Researcher: The target is the TrpR protein YerC/YecD from Coriobacteriales.

Target sequence: MNIEKMFERPDVEQLVHAFSLLENEDDIKTFLTDLCTPREVCDFAQRLQVARYLDEGEPYVEVQARTGASSTTVSRVSKALNGEYGGYRRVLVRFGDDV

Starting minibinder: MTDEEREQFLKYQKGEADFFLKAYREFKEAIANGEIDGDYDEMDRELFKDYEGLTDEQRIKLFYKKHDNLLSNFLKYIKQ

Predicted complex (target, then binder):
Amino acid sequence: MNIEKMFERPDVEQLVHAFSLLENEDDIKTFLTDLCTPREVCDFAQRLQVARYLDEGEPYVEVQARTGASSTTVSRVSKALNGEYGGYRRVLVRFGDDV
Amino acid sequence: MTDEEREQFLKYQKGEADFFLKAYREFKEAIANGEIDGDYDEMDRELFKDYEGLTDEQRIKLFYKKHDNLLSNFLKYIKQ
Repeated sequence: MNIEKMFERPDVEQLVHAFSLLENEDDIKTFLTDLCTPREVCDFAQRLQVARYLDEGEPYVEVQARTGASSTTVSRVSKALNGEYGGYRRVLVRFGDDV
Repeated sequence: MTDEEREQFLKYQKGEADFFLKAYREFKEAIANGEIDGDYDEMDRELFKDYEGLTDEQRIKLFYKKHDNLLSNFLKYIKQ
């Protein structure tokens, strides 16, 4: 199933809408706690750190060493970071603004 | 760019390609061993689909073609 067809599903649309209702970090934390396993949240956090180091230009080998991510995870995140959707880049730009 | 920086970039660029090809080989081995894990296998197939049926030389060229931001990433890296 490709990504665009996935977001056409009514249940996926409801999930996206649920995230849009979250107003602060406490809301996001509690929803992630209920929605995900601890492993799933840690996997998401790892991908975000991979994206951070990749965006700084660090070579894949160093990114893997720092994050512990698998080689396919590093490569997959690299494709997404440089891809058309911009999801990582939108978040990472905000990190630069905040500190 | 200085000659030294150009030499460092070529090494950086090759290291990125080599890492990606290692990831591709690990993916192919996982499939051959039956180590498929749901939704991420679909994403990994999409990641690597254009690299199937190529020689390693062709894969390196394709990697460079698809990753046209390697120089800008390198320049960020050496400024740190």

Modeller: All structures and effects on binding described here are computed, not measured.

Researcher: The first step is F48I, in the binder's second helix, where the phenylalanine rests against target T72. What happens?

Modeller: Predicted binding is unchanged, so the starting design remains the parent. Isoleucine has no steady target contact, and binder F20, A23 and Y40 each lose an interaction. The ring's contact with T72 seems dispensable.

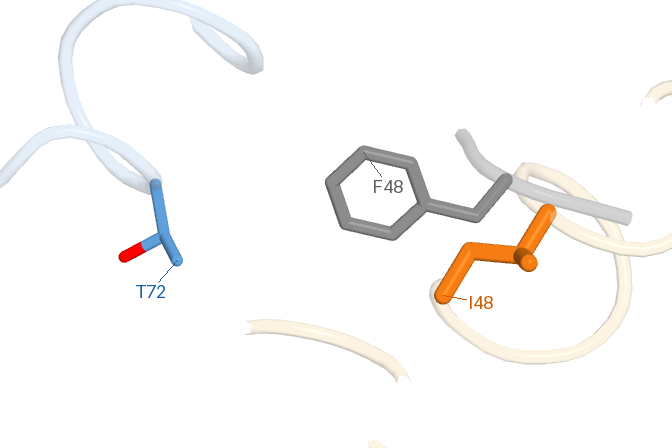
F48I beside target T72, with the old side chain gray, the new one orange and the target blue. Each close-up shows one of several predicted models, with close polar atoms joined by dashes; the text follows the consensus of the predictions, so the two can differ.

Researcher: What about Y64N? That third-helix tyrosine has no lasting contact with the target.

Modeller: It scores level with the parent and is not kept. Asparagine makes no steady contact either, which probably explains the indifference.

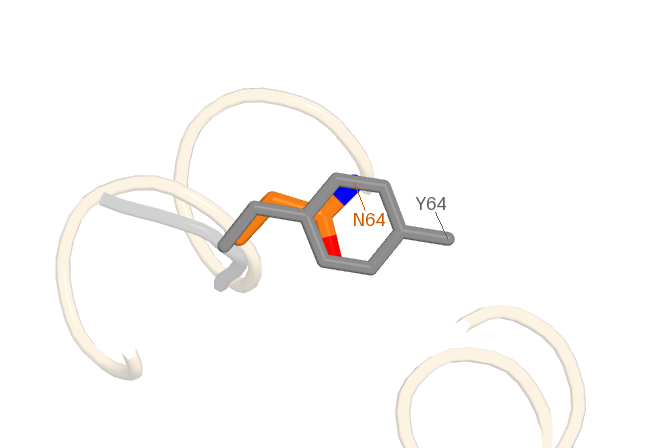
Y64N, with no target residue near enough to draw.

Researcher: Y12V and A23V come together in the first helix. Y12 hydrogen-bonds to the backbone of target G57 and lies against P59, while A23 touches target S71 and T72.

Modeller: The modelled interaction gets much weaker, and no reliable pose emerges. Valine cannot make tyrosine's hydrogen bond and may crowd alanine's spot, but either swap could be responsible.

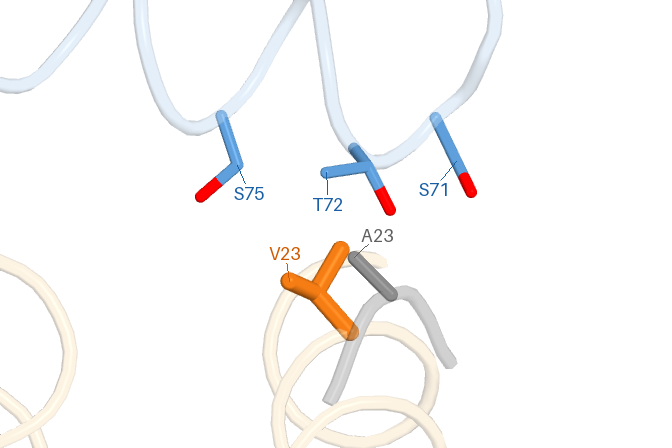
A23V with target S71, T72 and S75.

Researcher: And E46R, in the second helix? The glutamate's backbone hydrogen-bonds to target K79.

Modeller: The calculation has no preference, and the parent stays. Arginine only grazes target M1, N2 and K79, suggesting that charge here matters little.

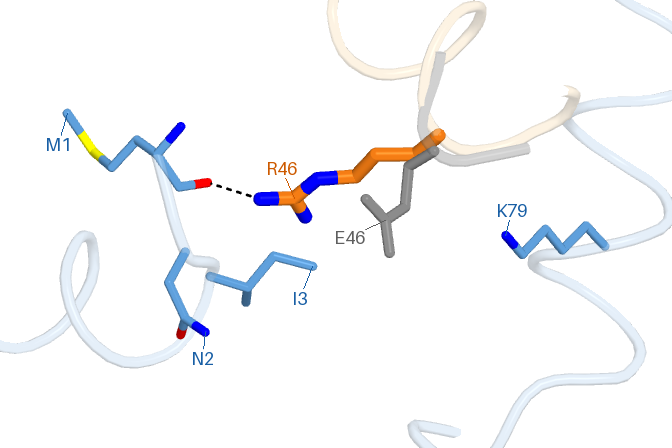
E46R with target M1, N2, I3 and K79.

Researcher: Next are F63V and K76R. Third-helix F63 leans on target Y60. Fourth-helix K76 touches target E56 and forms a salt bridge with D55, also hydrogen-bonding to its backbone.

Modeller: Predicted binding is sharply reduced, with no dependable pose. Arginine keeps the charge, so the lost ring is a plausible cause, though the pair cannot establish that.

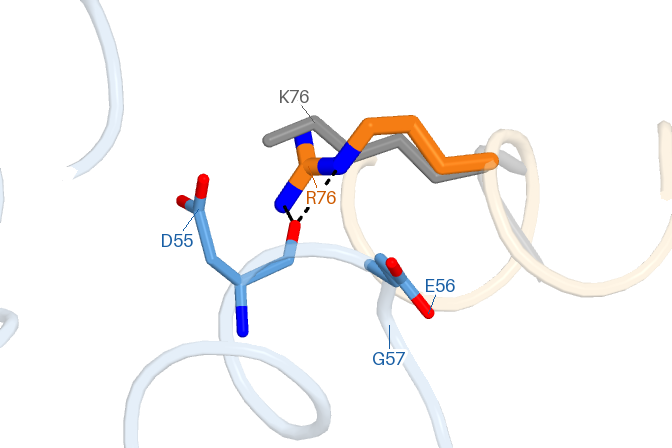
K76R with target D55, E56 and G57.

Researcher: How does A23Q fare with F63I? The alanine sits against target S71 and T72, the phenylalanine against Y60.

Modeller: Far below the parent, and its placement is uncertain. Glutamine may be too long, or isoleucine a poor substitute for a flat ring.

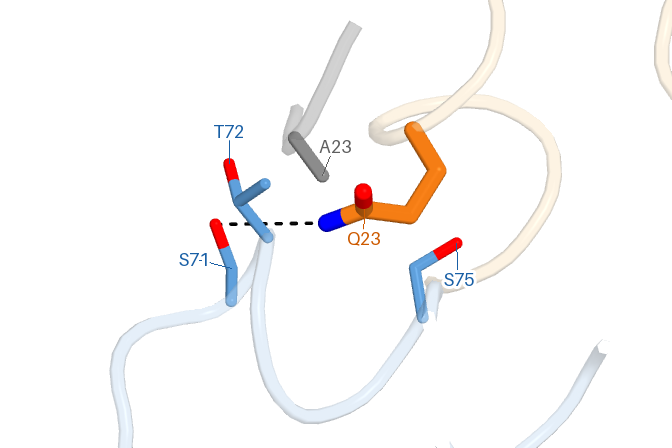
A23Q with target S71, T72 and S75.

Researcher: E26D shortens a first-helix side chain that hydrogen-bonds to target S71.

Modeller: Predicted binding is improved, making this the new parent. Aspartate keeps the bond. A shorter chain may give up less flexibility to form it, though the contacts themselves reveal no difference.

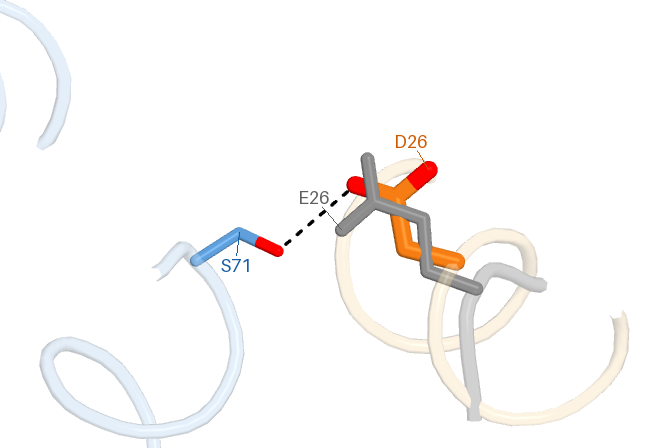
E26D with target S71.

Researcher: What does F19Q do? This first-helix ring nestles among target Y60, V61, Q64, S71 and V74.

Modeller: The calculation strongly disfavors it and finds no convincing pose. As a lone swap, it singles out F19 as important. A polar amide probably cannot replace a broad nonpolar ring in that partly hydrophobic patch.

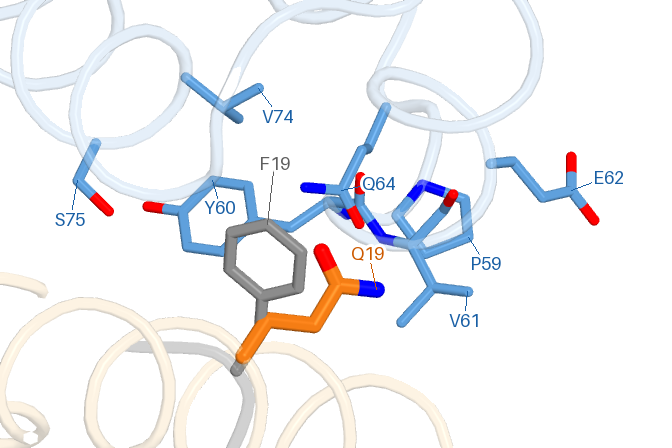
F19Q, overlaid on the earlier design's pose, with target residues including Y60, V61, Q64 and V74.

Researcher: F48Y adds a hydroxyl to the ring that touches target T72.

Modeller: The modelled interaction becomes far weaker, even though tyrosine hydrogen-bonds to T72. Since isoleucine was tolerated, the site may accept nonpolar groups but accommodate the extra hydroxyl badly. A new hydrogen bond need not repay the cost of burying a polar group.

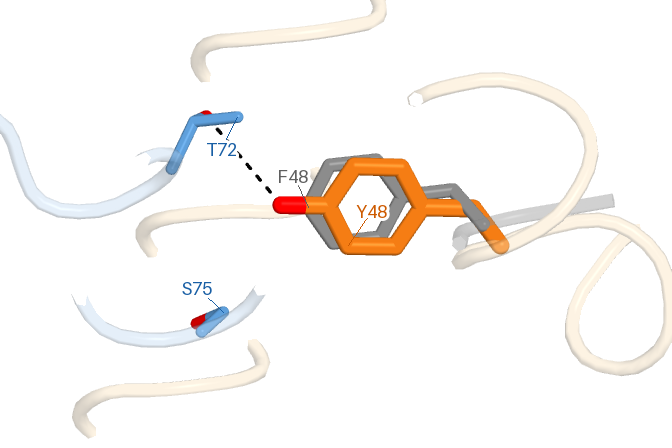
F48Y with target T72 and S75.

Researcher: Now M43F with Y77V. Second-helix M43 lies along target R76. Fourth-helix Y77 covers target G57, E58 and P59 and, in this parent, hydrogen-bonds to E62.

Modeller: The pair scores far below the parent and yields no trustworthy pose. Valine would cover less of the target's loop, and rigid phenylalanine might fit poorly against R76. Their effects cannot be separated.

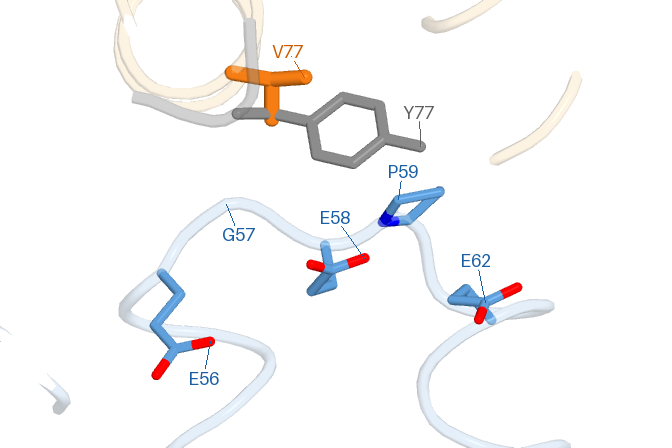
Y77V with target E56, G57, E58, P59 and E62.

Researcher: And Y12R, replacing the tyrosine that meets target P59 and the G57 backbone?

Modeller: Predicted binding is reduced. Arginine preserves both interactions, but binder Y77 loses its bond to target E62. A ring may sit better against proline and help position the neighboring contacts.

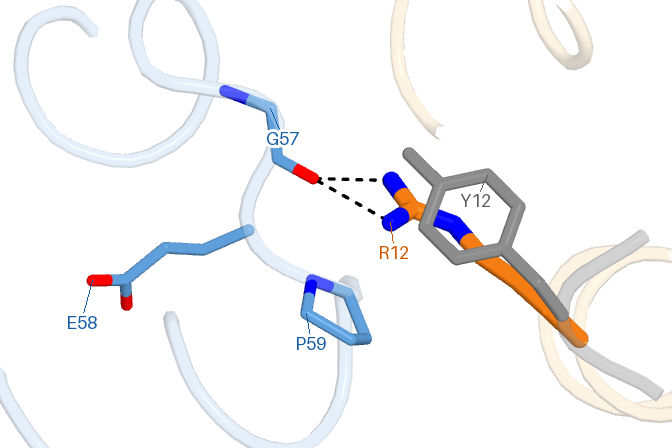
Y12R with target G57, E58 and P59.

Researcher: F27L alters a first-helix residue that only brushes target T72.

Modeller: It scores below the parent. Leucine brushes T72 too, so the contacts do not explain the drop.

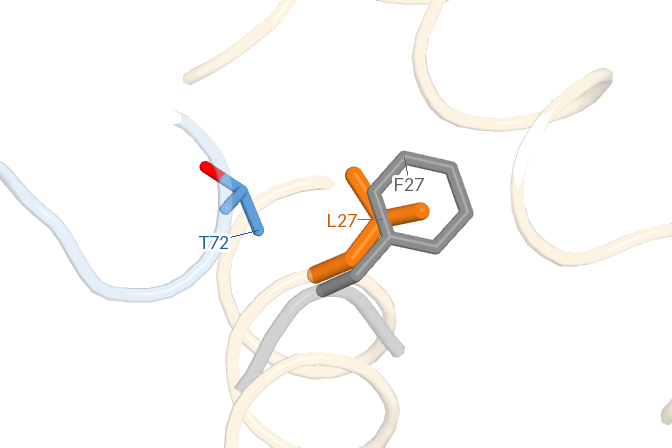
F27L with target T72.

Researcher: What about L47M? This second-helix leucine presses against target S75, R76 and K79.

Modeller: The modelled interaction gets stronger, and the swap is carried forward. Methionine touches the same residues. Being unbranched and flexible, it may fit more closely along the nonpolar stems of the arginine and lysine.

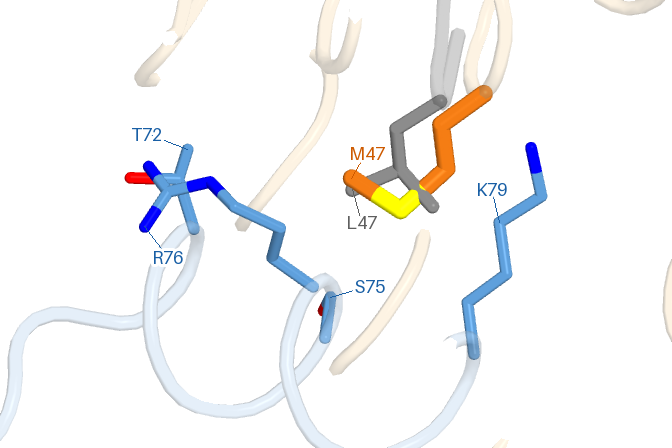
L47M with target T72, S75, R76 and K79.

Researcher: Then F19M with N69H. F19 occupies the patch around target Y60, V61 and V74, and fourth-helix N69 hydrogen-bonds to target N82.

Modeller: Predicted binding falls steeply, leaving the pose unresolved. That fits the earlier sensitivity of F19, but histidine may contribute as well.

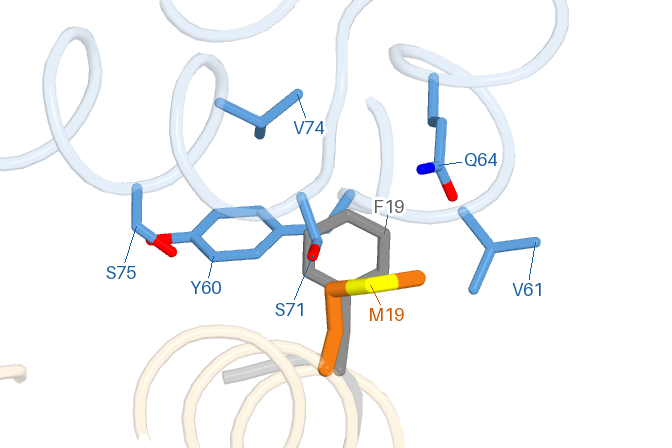
F19M with target residues including Y60, V61, Q64 and V74.

Researcher: How about E16N with N69E? First-helix E16 touches target P59 and Y60 and hydrogen-bonds to the Y60 backbone, while N69 bonds to target N82.

Modeller: The calculation favors the pair, which becomes the parent. N16 keeps its interactions with Y60 but leaves P59. E69 retains the bond to N82 and now also lies against it. Binder K76 loses contact with target E56, and Y77 its bond to E62. Glutamate's longer reach may help, as may removing an acid near target E58, but neither swap is isolated.

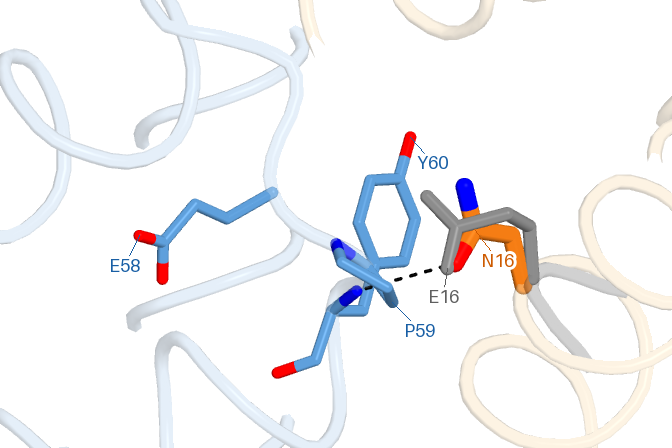
E16N with target E58, P59 and Y60.

Researcher: D44N comes with N73S. Second-helix D44 forms a salt bridge with target R76, and fourth-helix N73 rests on target G57.

Modeller: The modelled interaction weakens greatly, with no credible pose. Neutral asparagine cannot form that bridge, which is a likely cost, although serine's shorter reach could also matter.

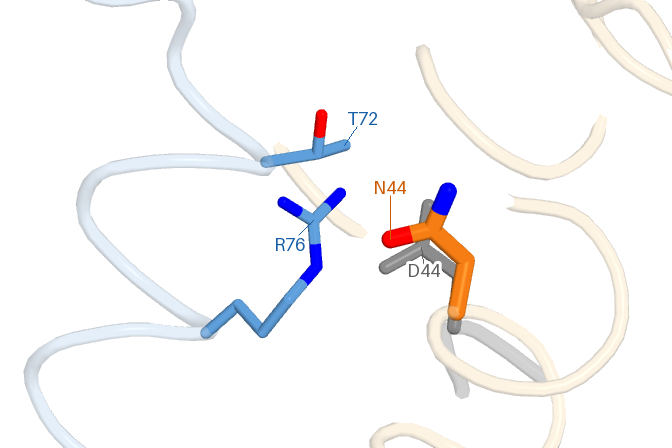
D44N, overlaid on the earlier design's pose, with target T72 and R76.

Researcher: What of A23L and F63Y? A23 contacts target S71 and T72, and F63 contacts target Y60.

Modeller: They are heavily disfavored, and the binder's position is again uncertain. Valine, glutamine and leucine at binder position 23 all accompany large losses, hinting at limited room, but each comes with another swap.

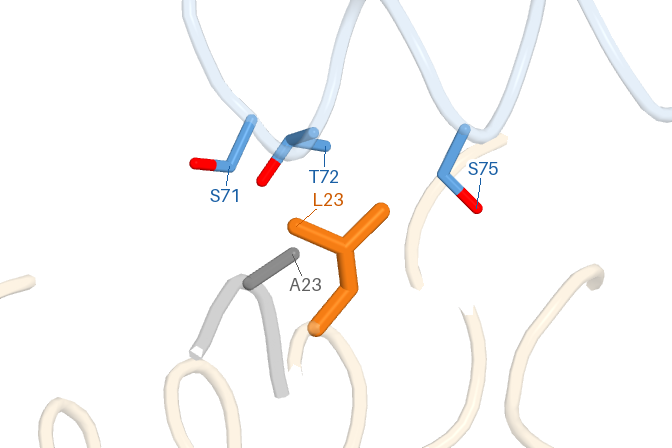
A23L with target S71, T72 and S75.

Researcher: And A23S with Y40E? The alanine meets target S71 and T72. Second-helix Y40 hydrogen-bonds to target R47 and lies against both R47 and R76.

Modeller: This scores above the parent and is kept. Serine holds alanine's contacts and adds a hydrogen bond to target S75. E40 forms a salt bridge with R47, giving up tyrosine's packing, and binder F48 loses touch with T72. A small polar group and a complementary charge both seem suitable, so the credit stays with the pair.

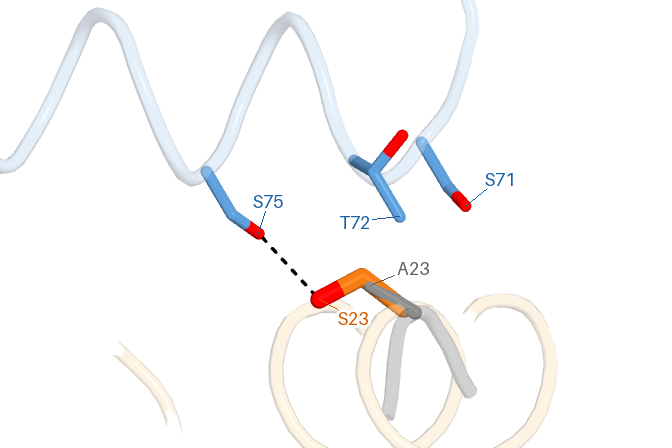
A23S with target S71, T72 and S75.

Researcher: Which design is best overall?

Modeller: That one, carrying E16N, A23S, E26D, Y40E, L47M and N69E. Its predicted binding is far better than the start's, and its interface is modelled with confidence.

Final sequence: MTDEEREQFLKYQKGNADFFLKSYRDFKEAIANGEIDGDEDEMDREMFKDYEGLTDEQRIKLFYKKHDELLSNFLKYIKQ

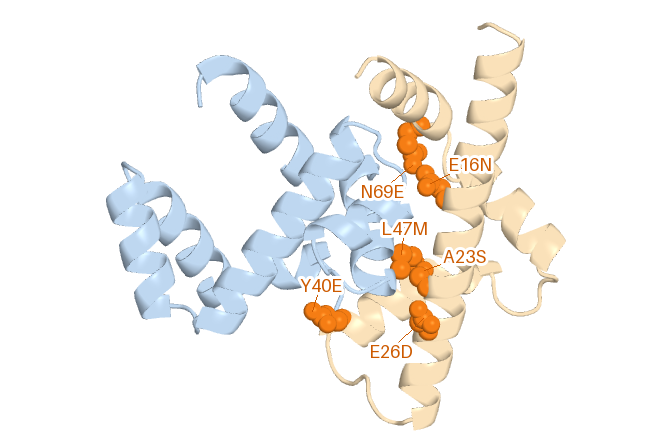
The final complex, with the target pale blue, the binder pale orange and side chains that differ from the start as orange spheres.

Researcher: So what does this target want from a binder?

Modeller: The predictions favor aromatic rings over the target's G57 to V61 stretch. Binder F19, reaching Y60, V61 and V74, has the clearest support, and Y12 does better than arginine beside P59. F63 and Y77 also cover this region, though their evidence comes only from paired swaps.

Along the target helix running from S71 to N82, the calculation favors aspartate at binder position 26 and flexible methionine at 47. Paired swaps support a small serine at 23 and glutamate at 69, along with asparagine at 16 for the target's Y60 backbone. The best model also matches charges, with binder E40 facing target R47, binder D44 facing target R76, and binder K76 facing target D55.

The predictions argue against replacing F19 with a polar side chain, adding a hydroxyl to F48, or trading F27 for leucine. More tentatively, they disfavor bulk at binder position 23 and removing the charge at 44.